# A two-helix minibinder against a bacterial muconolactone isomerase domain protein

The starting design is a 63-residue minibinder whose two helices lie against a mostly helical face of its target, a bacterial muconolactone isomerase domain-containing protein.

Target sequence: MTHPTPAQAQAVSPATTGVMIILTVKAGVTREQVMTVMPAEIQQTVLLYLSGKIREWYSRGDGRGAIFILDSRDVAEAQAIMEDLPLARQNLMDHEYITIGPLLPLRLLMANP

Starting binder: MSEEEELKEEIKLQKIILKTLFKMYKEYKDEDDPEAVKKLMKLIKKEMIYFKKLKKEMAKALQ

In silico complex, binder last:
């Protein structure tokens, strides 16, 4: 499959209104390692939640970590926040960043007169 | 890990969560940020409900 040109991608892409982060506990990390860090991790993530930086947070259904939705418009900002957290600073977590925004198909349907 | 051992670890984590949240509440209750206090109170309530559920499940597992 060929990649669209930047102009074509821009015409289809929704506006970014957040960043979803898929957090995975690294292979070989023990429960004891995580639990030792958890008081600091909880405190810092709750501060982000109370300030509105973390919009939503979920446990992954596969038990391998978490999903956060950040109130960020840019992956670099999200990375700065997430990688400064205690588990990440101890190199215990992997992060995947996905920009998100309003659902394009729904907006097209809503625009129908 | 056995079901009982997993439940013990979950209760241990929930105690850490609640201890941390209550500490934060003590710091926030006198702050001039009523929205943050409200959010924190909701979170504490939710986590207390879950803690009570875990303790009920543990009592049942020990029967």
């Amino acid at each position: 499959m060929t990649h669209p040109t930047p102009a074509q991608a821009q015409a289809v892409s929704p506006a970014t209104t957040g960043v979803m982060i898929i957090l995975t506990v690294k292979a070989g990390v023990t429960r004891e390692q995580v639990m030792t860090v958890m008081p600091a991790e909880i405190q810092q993530t709750v501060l982000l939640y109370l300030s509105g930086k973390i919009r939503e947070w979920y446990s992954r259904g596969d038990g391998r970590g978490a999903i956060f939705i950040l109130d960020s418009r840019d992956v670099a900002e999200a990375q700065a926040i997430m990688e400064d957290l205690p588990l990440a600073r101890q190199n215990l977590m992997d992060h995947e960043y996905i920009t998100i925004g309003p659902l394009l198909p729904l907006r097209l349907l809503m625009a129908n007169p | 890990m056995s079901e009982e051992e997993e439940l013990k670890e979950e209760i241990k984590l929930q105690k850490i969560i609640l201890k941390t949240l209550f500490k934060m509440y003590k710091e926030y209750k006198d702050e001039d940020d009523p929205e943050a206090v409200k959010k924190l109170m909701k979170l504490i309530k939710k986590e207390m409900i879950y803690f009570k559920k875990l303790k009920k499940e543990m009592a049942k597992a020990l029967q």

All structures and outcomes here are computed by a structure prediction model, and none is measured in an experiment.

Binder helix 1 makes most of the contact. Its Glu9, Lys12, Leu13 and Ile16 cover the target's Arg31, Met35, Met38 and Pro39. Further along, its Ile17, Thr20, Leu21, Met24 and Tyr28 meet the target's Ile42, Gln43, Val46, Leu47 and Leu50. From helix 2, Lys39 hydrogen-bonds to the backbone of target Tyr49 and rests on Leu50, while Leu43 touches target Val46 and Trp57.

Every swap is made in the binder. Each candidate is built from and compared with the reference, the best design so far.

## The contact face of helix 1

What happens with two polar swaps, Ile17Asn + Met24Thr? The candidate underperforms in silico. Asn17 only grazes target Ile42, where isoleucine packs. Thr24 hydrogen-bonds to target Gln43, as does binder Glu27, but gives up methionine's reach to Val46 and Leu47. The new bonds apparently cannot repay the lost hydrophobic contact.

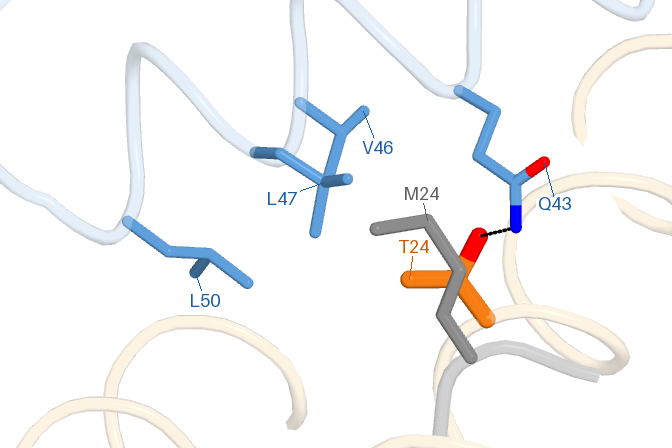
Met24Thr beside target Gln43, Val46, Leu47 and Leu50, with the old side chain gray, the new one orange and target residues blue. These views use one predicted model apiece and draw its polar contacts as dashes; the discussion ignores those that don't recur across predictions.

How does Glu6Asp + Thr20Leu + Tyr28Ala fare? Predicted binding is weaker. Leu20 keeps target Ile42 but loses Gln43, and Ala28 is too short to replace the tyrosine ring on target Leu47 and Leu50. Asp6 merely brushes target Arg31. Either loss of packing could be responsible.

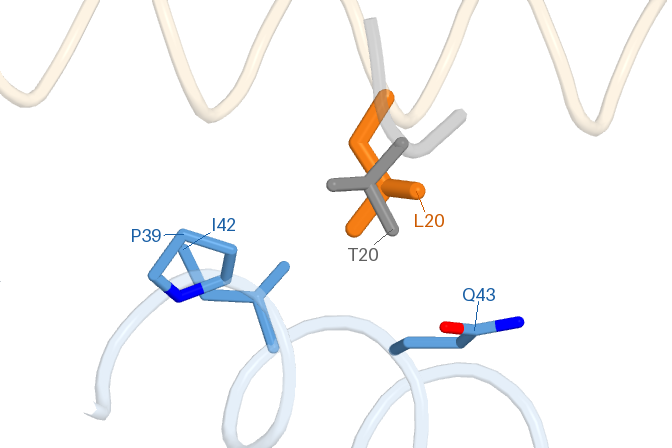
Thr20Leu with target Pro39, Ile42 and Gln43.

What about the modest changes in Glu6Ala + Glu9Asp + Ile17Leu? They are predicted to impair binding. Asp9 adds a salt bridge to target Arg31, Leu17 still meets target Ile42, and position 6 has no steady partner before or after. Binder Leu43 slips off target Val46, but otherwise the contacts offer little explanation.

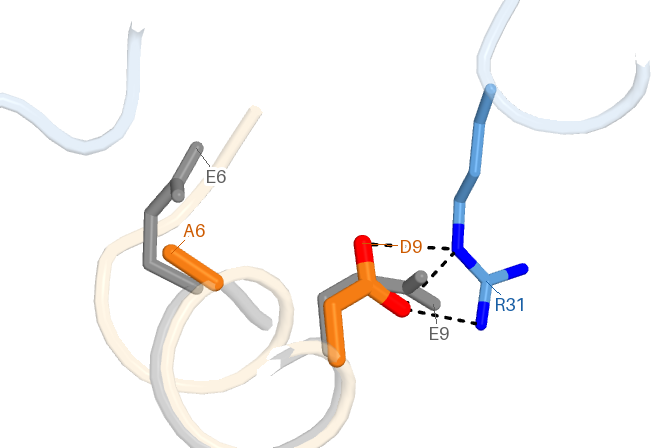
Glu9Asp and Glu6Ala near target Arg31, with the old binder laid onto the new pose.

Does Leu13Asn + Leu21Phe + Lys39Arg change the picture? By the model, this candidate is less likely to bind. Asn13 leaves target Met35 and Met38, and Phe21 loses leucine's contact with target Val46. Arg39 spreads over target Tyr49, Leu50 and Gly52, moving its hydrogen bond to the Leu50 backbone. Binder Lys12 and Thr20 also shed contacts, so a looser helix 1 is a plausible cause.

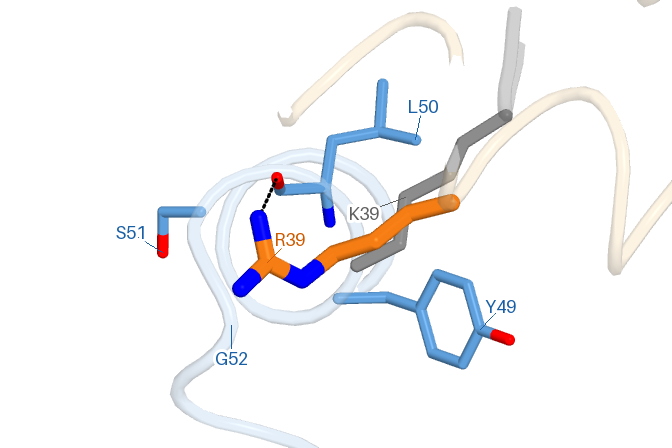
Lys39Arg with target Tyr49, Leu50, Ser51 and Gly52.

Where does Glu9Asn + Lys12Arg + Thr20Lys leave the design? It underperforms the reference in silico. Asn9 touches target Arg31 and Met35, Arg12 stays on Met35, and Lys20 adds target Pro39 and a hydrogen bond to Gln43. However, binder Leu21 and Leu43 both lose target Val46, and Tyr28 loses Leu47. Gains at one end seem to cost packing at the other.

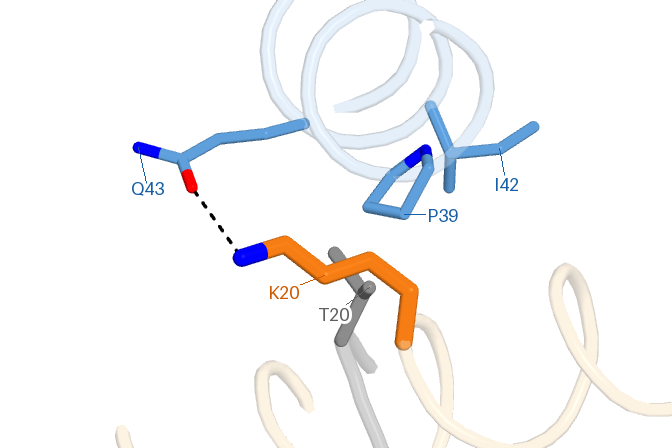
Thr20Lys among target Pro39, Ile42 and Gln43.

What comes of shortening two side chains with Glu9Asp + Ile17Val? Predicted binding is about the same. Asp9 again forms a salt bridge with target Arg31, and Val17 preserves the packing on target Ile42. This suggests that the earlier Asp9 candidate suffers from Glu6Ala or Ile17Leu. Valine, unlike leucine, shares isoleucine's branch next to the backbone, which may matter here.

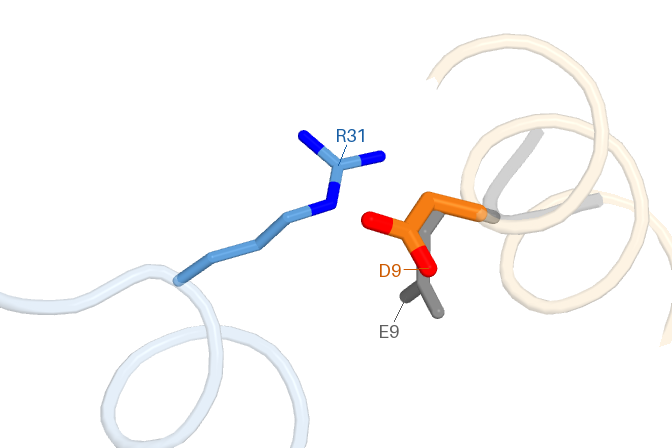
Glu9Asp next to target Arg31.

## Around binder positions 20 and 24

How does the model treat Thr20Ile + Asp30Gly + Glu31Ala? The candidate performs about as well as the reference. Ile20 adds target Pro39 to threonine's contacts with Ile42 and Gln43, while binder Lys12 loses target Met35 and Tyr28 loses Leu47, perhaps cancelling the gain. The other two swaps lie in the binder's loop, with no steady target contact in either form.

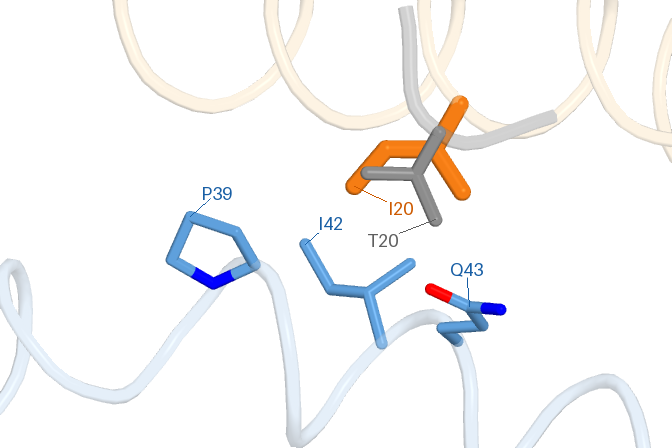
Thr20Ile against target Pro39, Ile42 and Gln43.

What do two tryptophans, Ile17Trp + Met24Trp, do? Predicted binding is far weaker. The model cannot place the binder confidently, so there are no new contacts to read. The original residues sit directly on the target helix from Ile42 to Leu47, and two large, rigid rings may keep the helices from meeting.

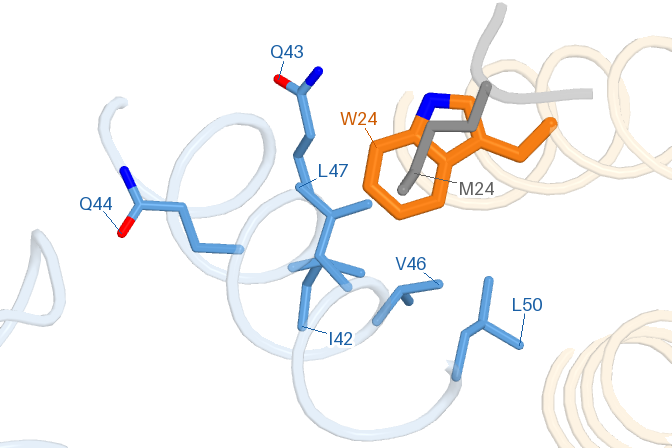
Met24Trp with target Ile42, Gln43, Gln44, Val46, Leu47 and Leu50.

And the charged pair Glu9Arg + Leu21Asp? It makes binding less likely, by the model. Arg9 brings a positive charge close to target Arg31, where glutamate offers a negative one. Asp21 only skims target Ile42 and Val46, whereas leucine packs on Val46. Repulsion and a carboxylate beside a hydrophobic surface could each contribute.

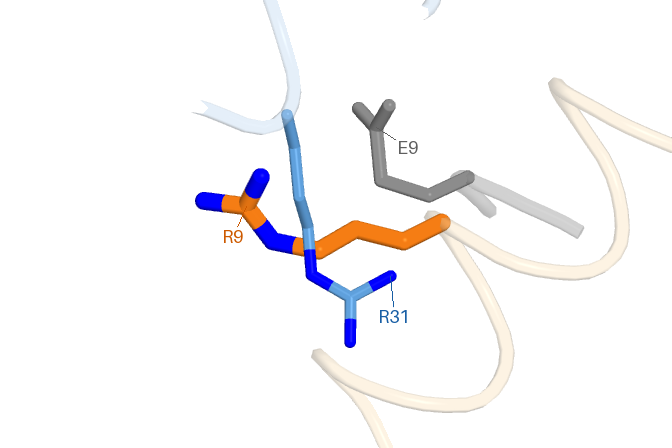
Glu9Arg beside target Arg31.

What follows from Thr20Ile + Met24Asp + Leu43Phe? The candidate underperforms by a wide margin in silico, and no reliable pose emerges. Since Ile20 is tolerated in an earlier candidate, suspicion falls on the others. Asp24 would put a charge where methionine covers target Val46 and Leu47, and Phe43 could crowd leucine's place by target Val46 and Trp57.

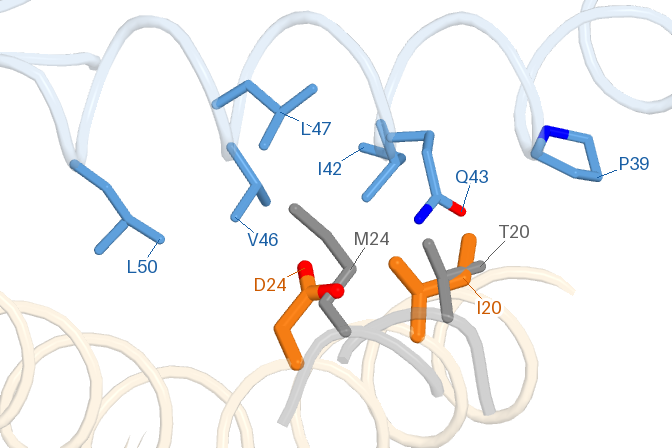
Thr20Ile and Met24Asp facing target Pro39, Ile42, Gln43, Val46, Leu47 and Leu50.

How does Glu6Ser + Met24Trp + Leu40Asn compare? It is predicted to impair binding. Trp24 settles on target Leu50 instead of Gln43, Val46 and Leu47, and binder Thr20 shifts from target Ile42 to Val46. Asn40 packs on target Leu50, which leucine only brushes, and Ser6 has no steady partner. Although binder Glu9 gains a salt bridge to target Arg31, the bulky ring seems to disturb the central fit.

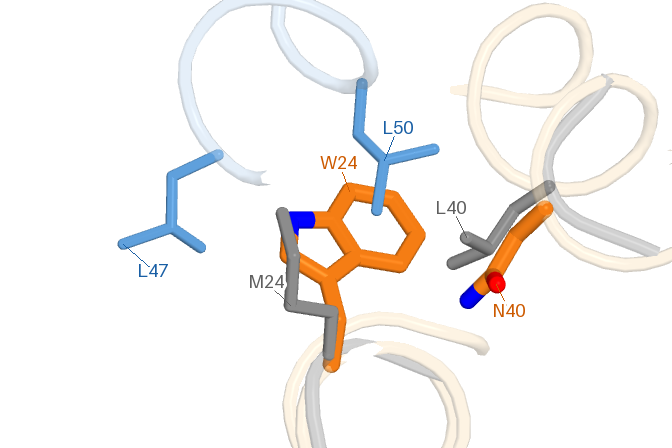
Met24Trp and Leu40Asn near target Leu47 and Leu50, with the old binder laid onto the new pose.

## The N-terminal half of helix 1

What is the effect of Glu6Leu + Lys12Glu + Thr20Val? This candidate outperforms in silico and becomes the reference, carrying all three swaps forward. Val20 replaces threonine's hydroxyl with a methyl group, keeping target Ile42 and Gln43 and adding Pro39. Glu12 loses lysine's contact with target Met35, but removes a positive charge near target Arg31, which now pairs with binder Glu9. Leu6 makes no steady contact. Both packing and charge may help, and no swap can be credited alone.

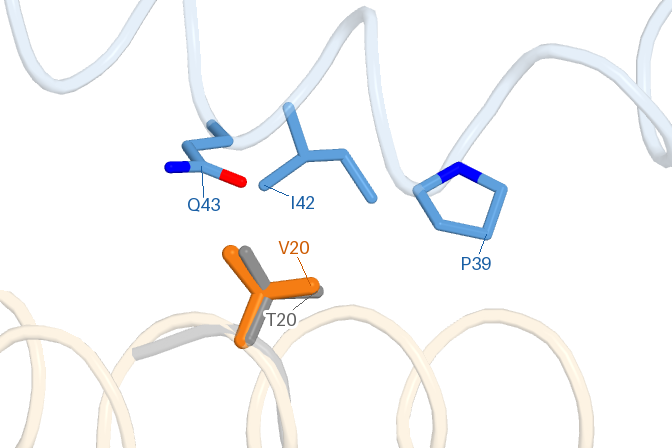
Thr20Val with target Pro39, Ile42 and Gln43.

What does Glu9His + Ile16Val do on this background? It is predicted to improve binding, and both swaps pass into the new reference. His9 still packs on target Arg31, trading the salt bridge for a hydrogen bond involving the backbone. Binder Glu12 now supplies the salt bridge and touches target Met35. Val16 keeps isoleucine's contact with target Pro39 using a smaller side chain. The benefit may come from this shared hold on Arg31, a closer fit at Pro39, or both.

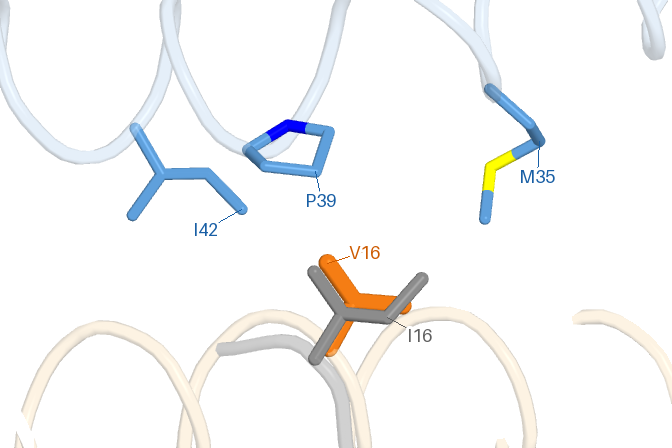
Ile16Val near target Met35, Pro39 and Ile42.

How does the new reference respond to Leu13Asn + Glu47His? Predicted binding hardly changes. Asn13 exchanges packing on target Met35 and Met38 for a hydrogen bond to Arg31, and His47 grazes target Trp57, where glutamate has no steady contact. Binder Glu10 bonds to target Ser59 and Val16 reaches Ile42, while Tyr28 loses target Leu47 and Lys39 its bond to Tyr49. Asparagine may be tolerable at position 13 when it finds a partner, which it lacks in the earlier candidate.

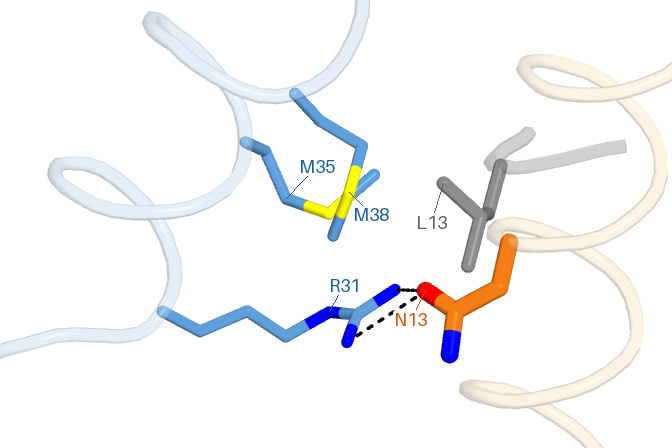
Leu13Asn with target Arg31, Met35 and Met38.

## Helix 2 and the residues facing the target's methionines

What do two valines, Ile17Val + Leu40Val, bring? The model makes this candidate less likely to bind. Val17 still packs on target Ile42, but Val40 scarcely reaches target Leu50, on which Leu40 rests in this reference. Binder Tyr28, Lys39 and Leu43 each lose a contact nearby. Because Val17 appears earlier without a net penalty, position 40 is the likelier cause, though the background differs.

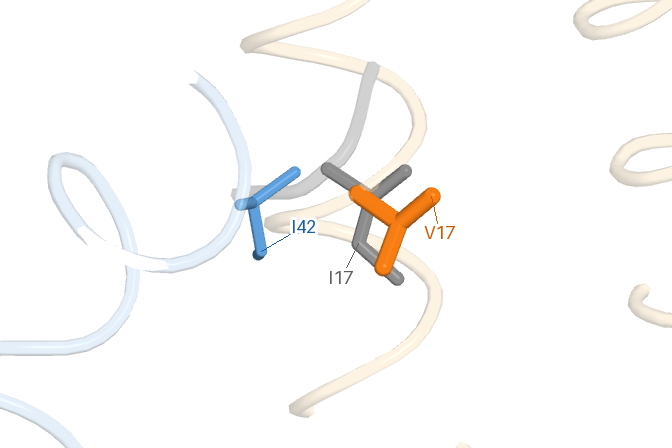
Ile17Val against target Ile42.

What about three aromatics, His9Trp + Val16Phe + Lys39Phe? They are predicted to impair binding severely, and the binder's placement becomes uncertain. Phenylalanine cannot make lysine's side-chain hydrogen bonds to the backbone of target Tyr49 and Leu50. The other rings may be too large for the sites at target Arg31 and Pro39, but the causes cannot be separated.

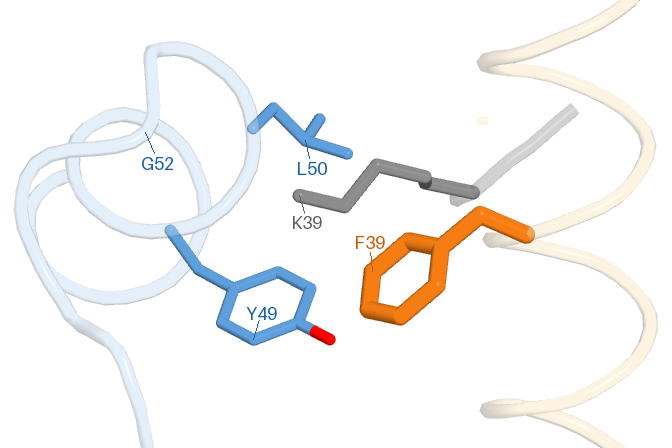
Lys39Phe beside target Tyr49, Leu50 and Gly52.

How do neighbouring arginines, Lys39Arg + Leu40Arg, fare? Predicted binding is much weaker. Arg39 keeps the bond to the backbone of target Leu50 but loses the Tyr49 bond and the packing on Leu50. Arg40 touches Leu50 as leucine does, now bringing a charge to a hydrophobic spot. These changes point the same way as the outcome but do not fully explain its size.

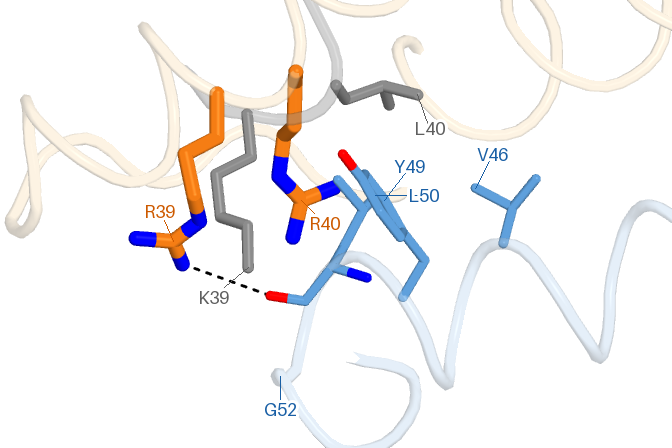
Lys39Arg and Leu40Arg with target Val46, Tyr49, Leu50 and Gly52.

What results from Leu13Met + Val16Trp + Met24Tyr? By the model, the candidate is far less likely to bind, and it has no dependable pose. Methionine is a mild substitute for the leucine on target Met35 and Met38. The rings are more suspect, since they replace a compact valine on target Pro39 and a flexible methionine across Gln43, Val46 and Leu47.

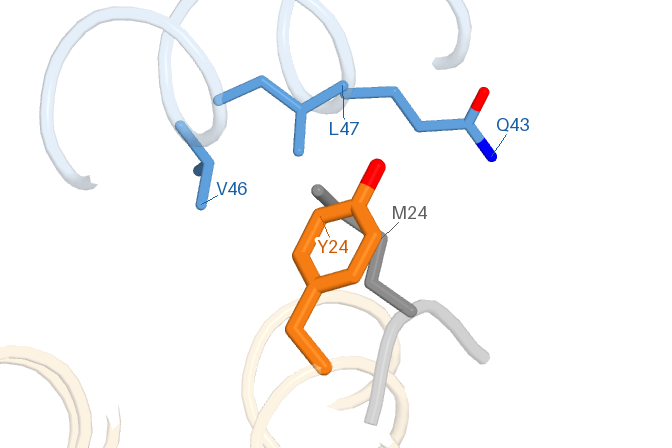
Met24Tyr facing target Gln43, Val46 and Leu47.

How does Leu13Trp + Val16Tyr + Tyr28Phe perform? It greatly underperforms in silico. Trp13 retains target Met35 and Met38, and Phe28 adds target Leu50 to its contact with Leu47. Tyr16, however, leaves target Pro39 for Met35. Crowding around the methionines is a reasonable guess, although the contacts alone do not account for so large a drop.

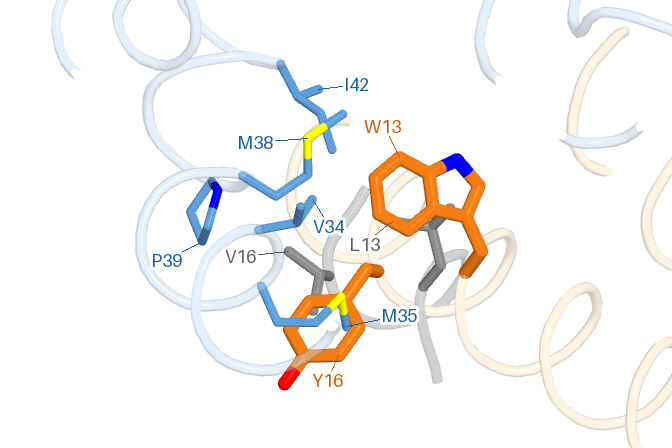
Leu13Trp and Val16Tyr with target Val34, Met35, Met38, Pro39 and Ile42.

## What this target wants

The best design overall carries Glu6Leu + Glu9His + Lys12Glu + Ile16Val + Thr20Val. Its predicted binding is far stronger than the starting design's, and the model is confident of its interface.

Final binder: MSEEELLKHEIELQKVILKVLFKMYKEYKDEDDPEAVKKLMKLIKKEMIYFKKLKKEMAKALQ

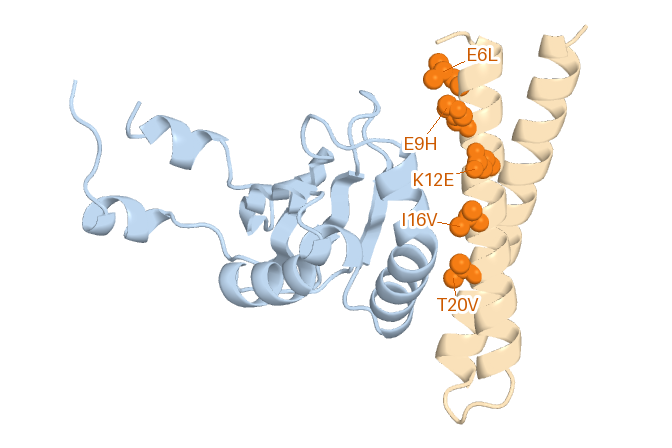
The whole final complex, with the target pale blue, the binder pale orange and the side chains that differ from the start as orange spheres.

The predictions favor a stripe of moderately sized hydrophobic side chains along binder helix 1: leucine at 13 on target Met35 and Met38, valines at 16 and 20 around Pro39, isoleucine at 17 on Ile42, leucine at 21 on Val46, and methionine at 24 across Gln43, Val46 and Leu47. An aromatic ring at 28 covers target Leu47 at the edge.

At one end, the model favors binder His9 and Glu12 around target Arg31. At the other, it favors binder Lys39 bonding to the backbone of target Tyr49 and Leu50, supported by leucines at 40 and 43.

The predictions argue against large aromatics at binder positions 13, 16, 17, 21 and 24, acids at 21 and 24, and arginine at 9, 39 or 40. These swaps all come in combinations, so the pattern is firmer than any single verdict. An extra hydrogen bond or salt bridge seldom appears to pay when the central hydrophobic packing is lost.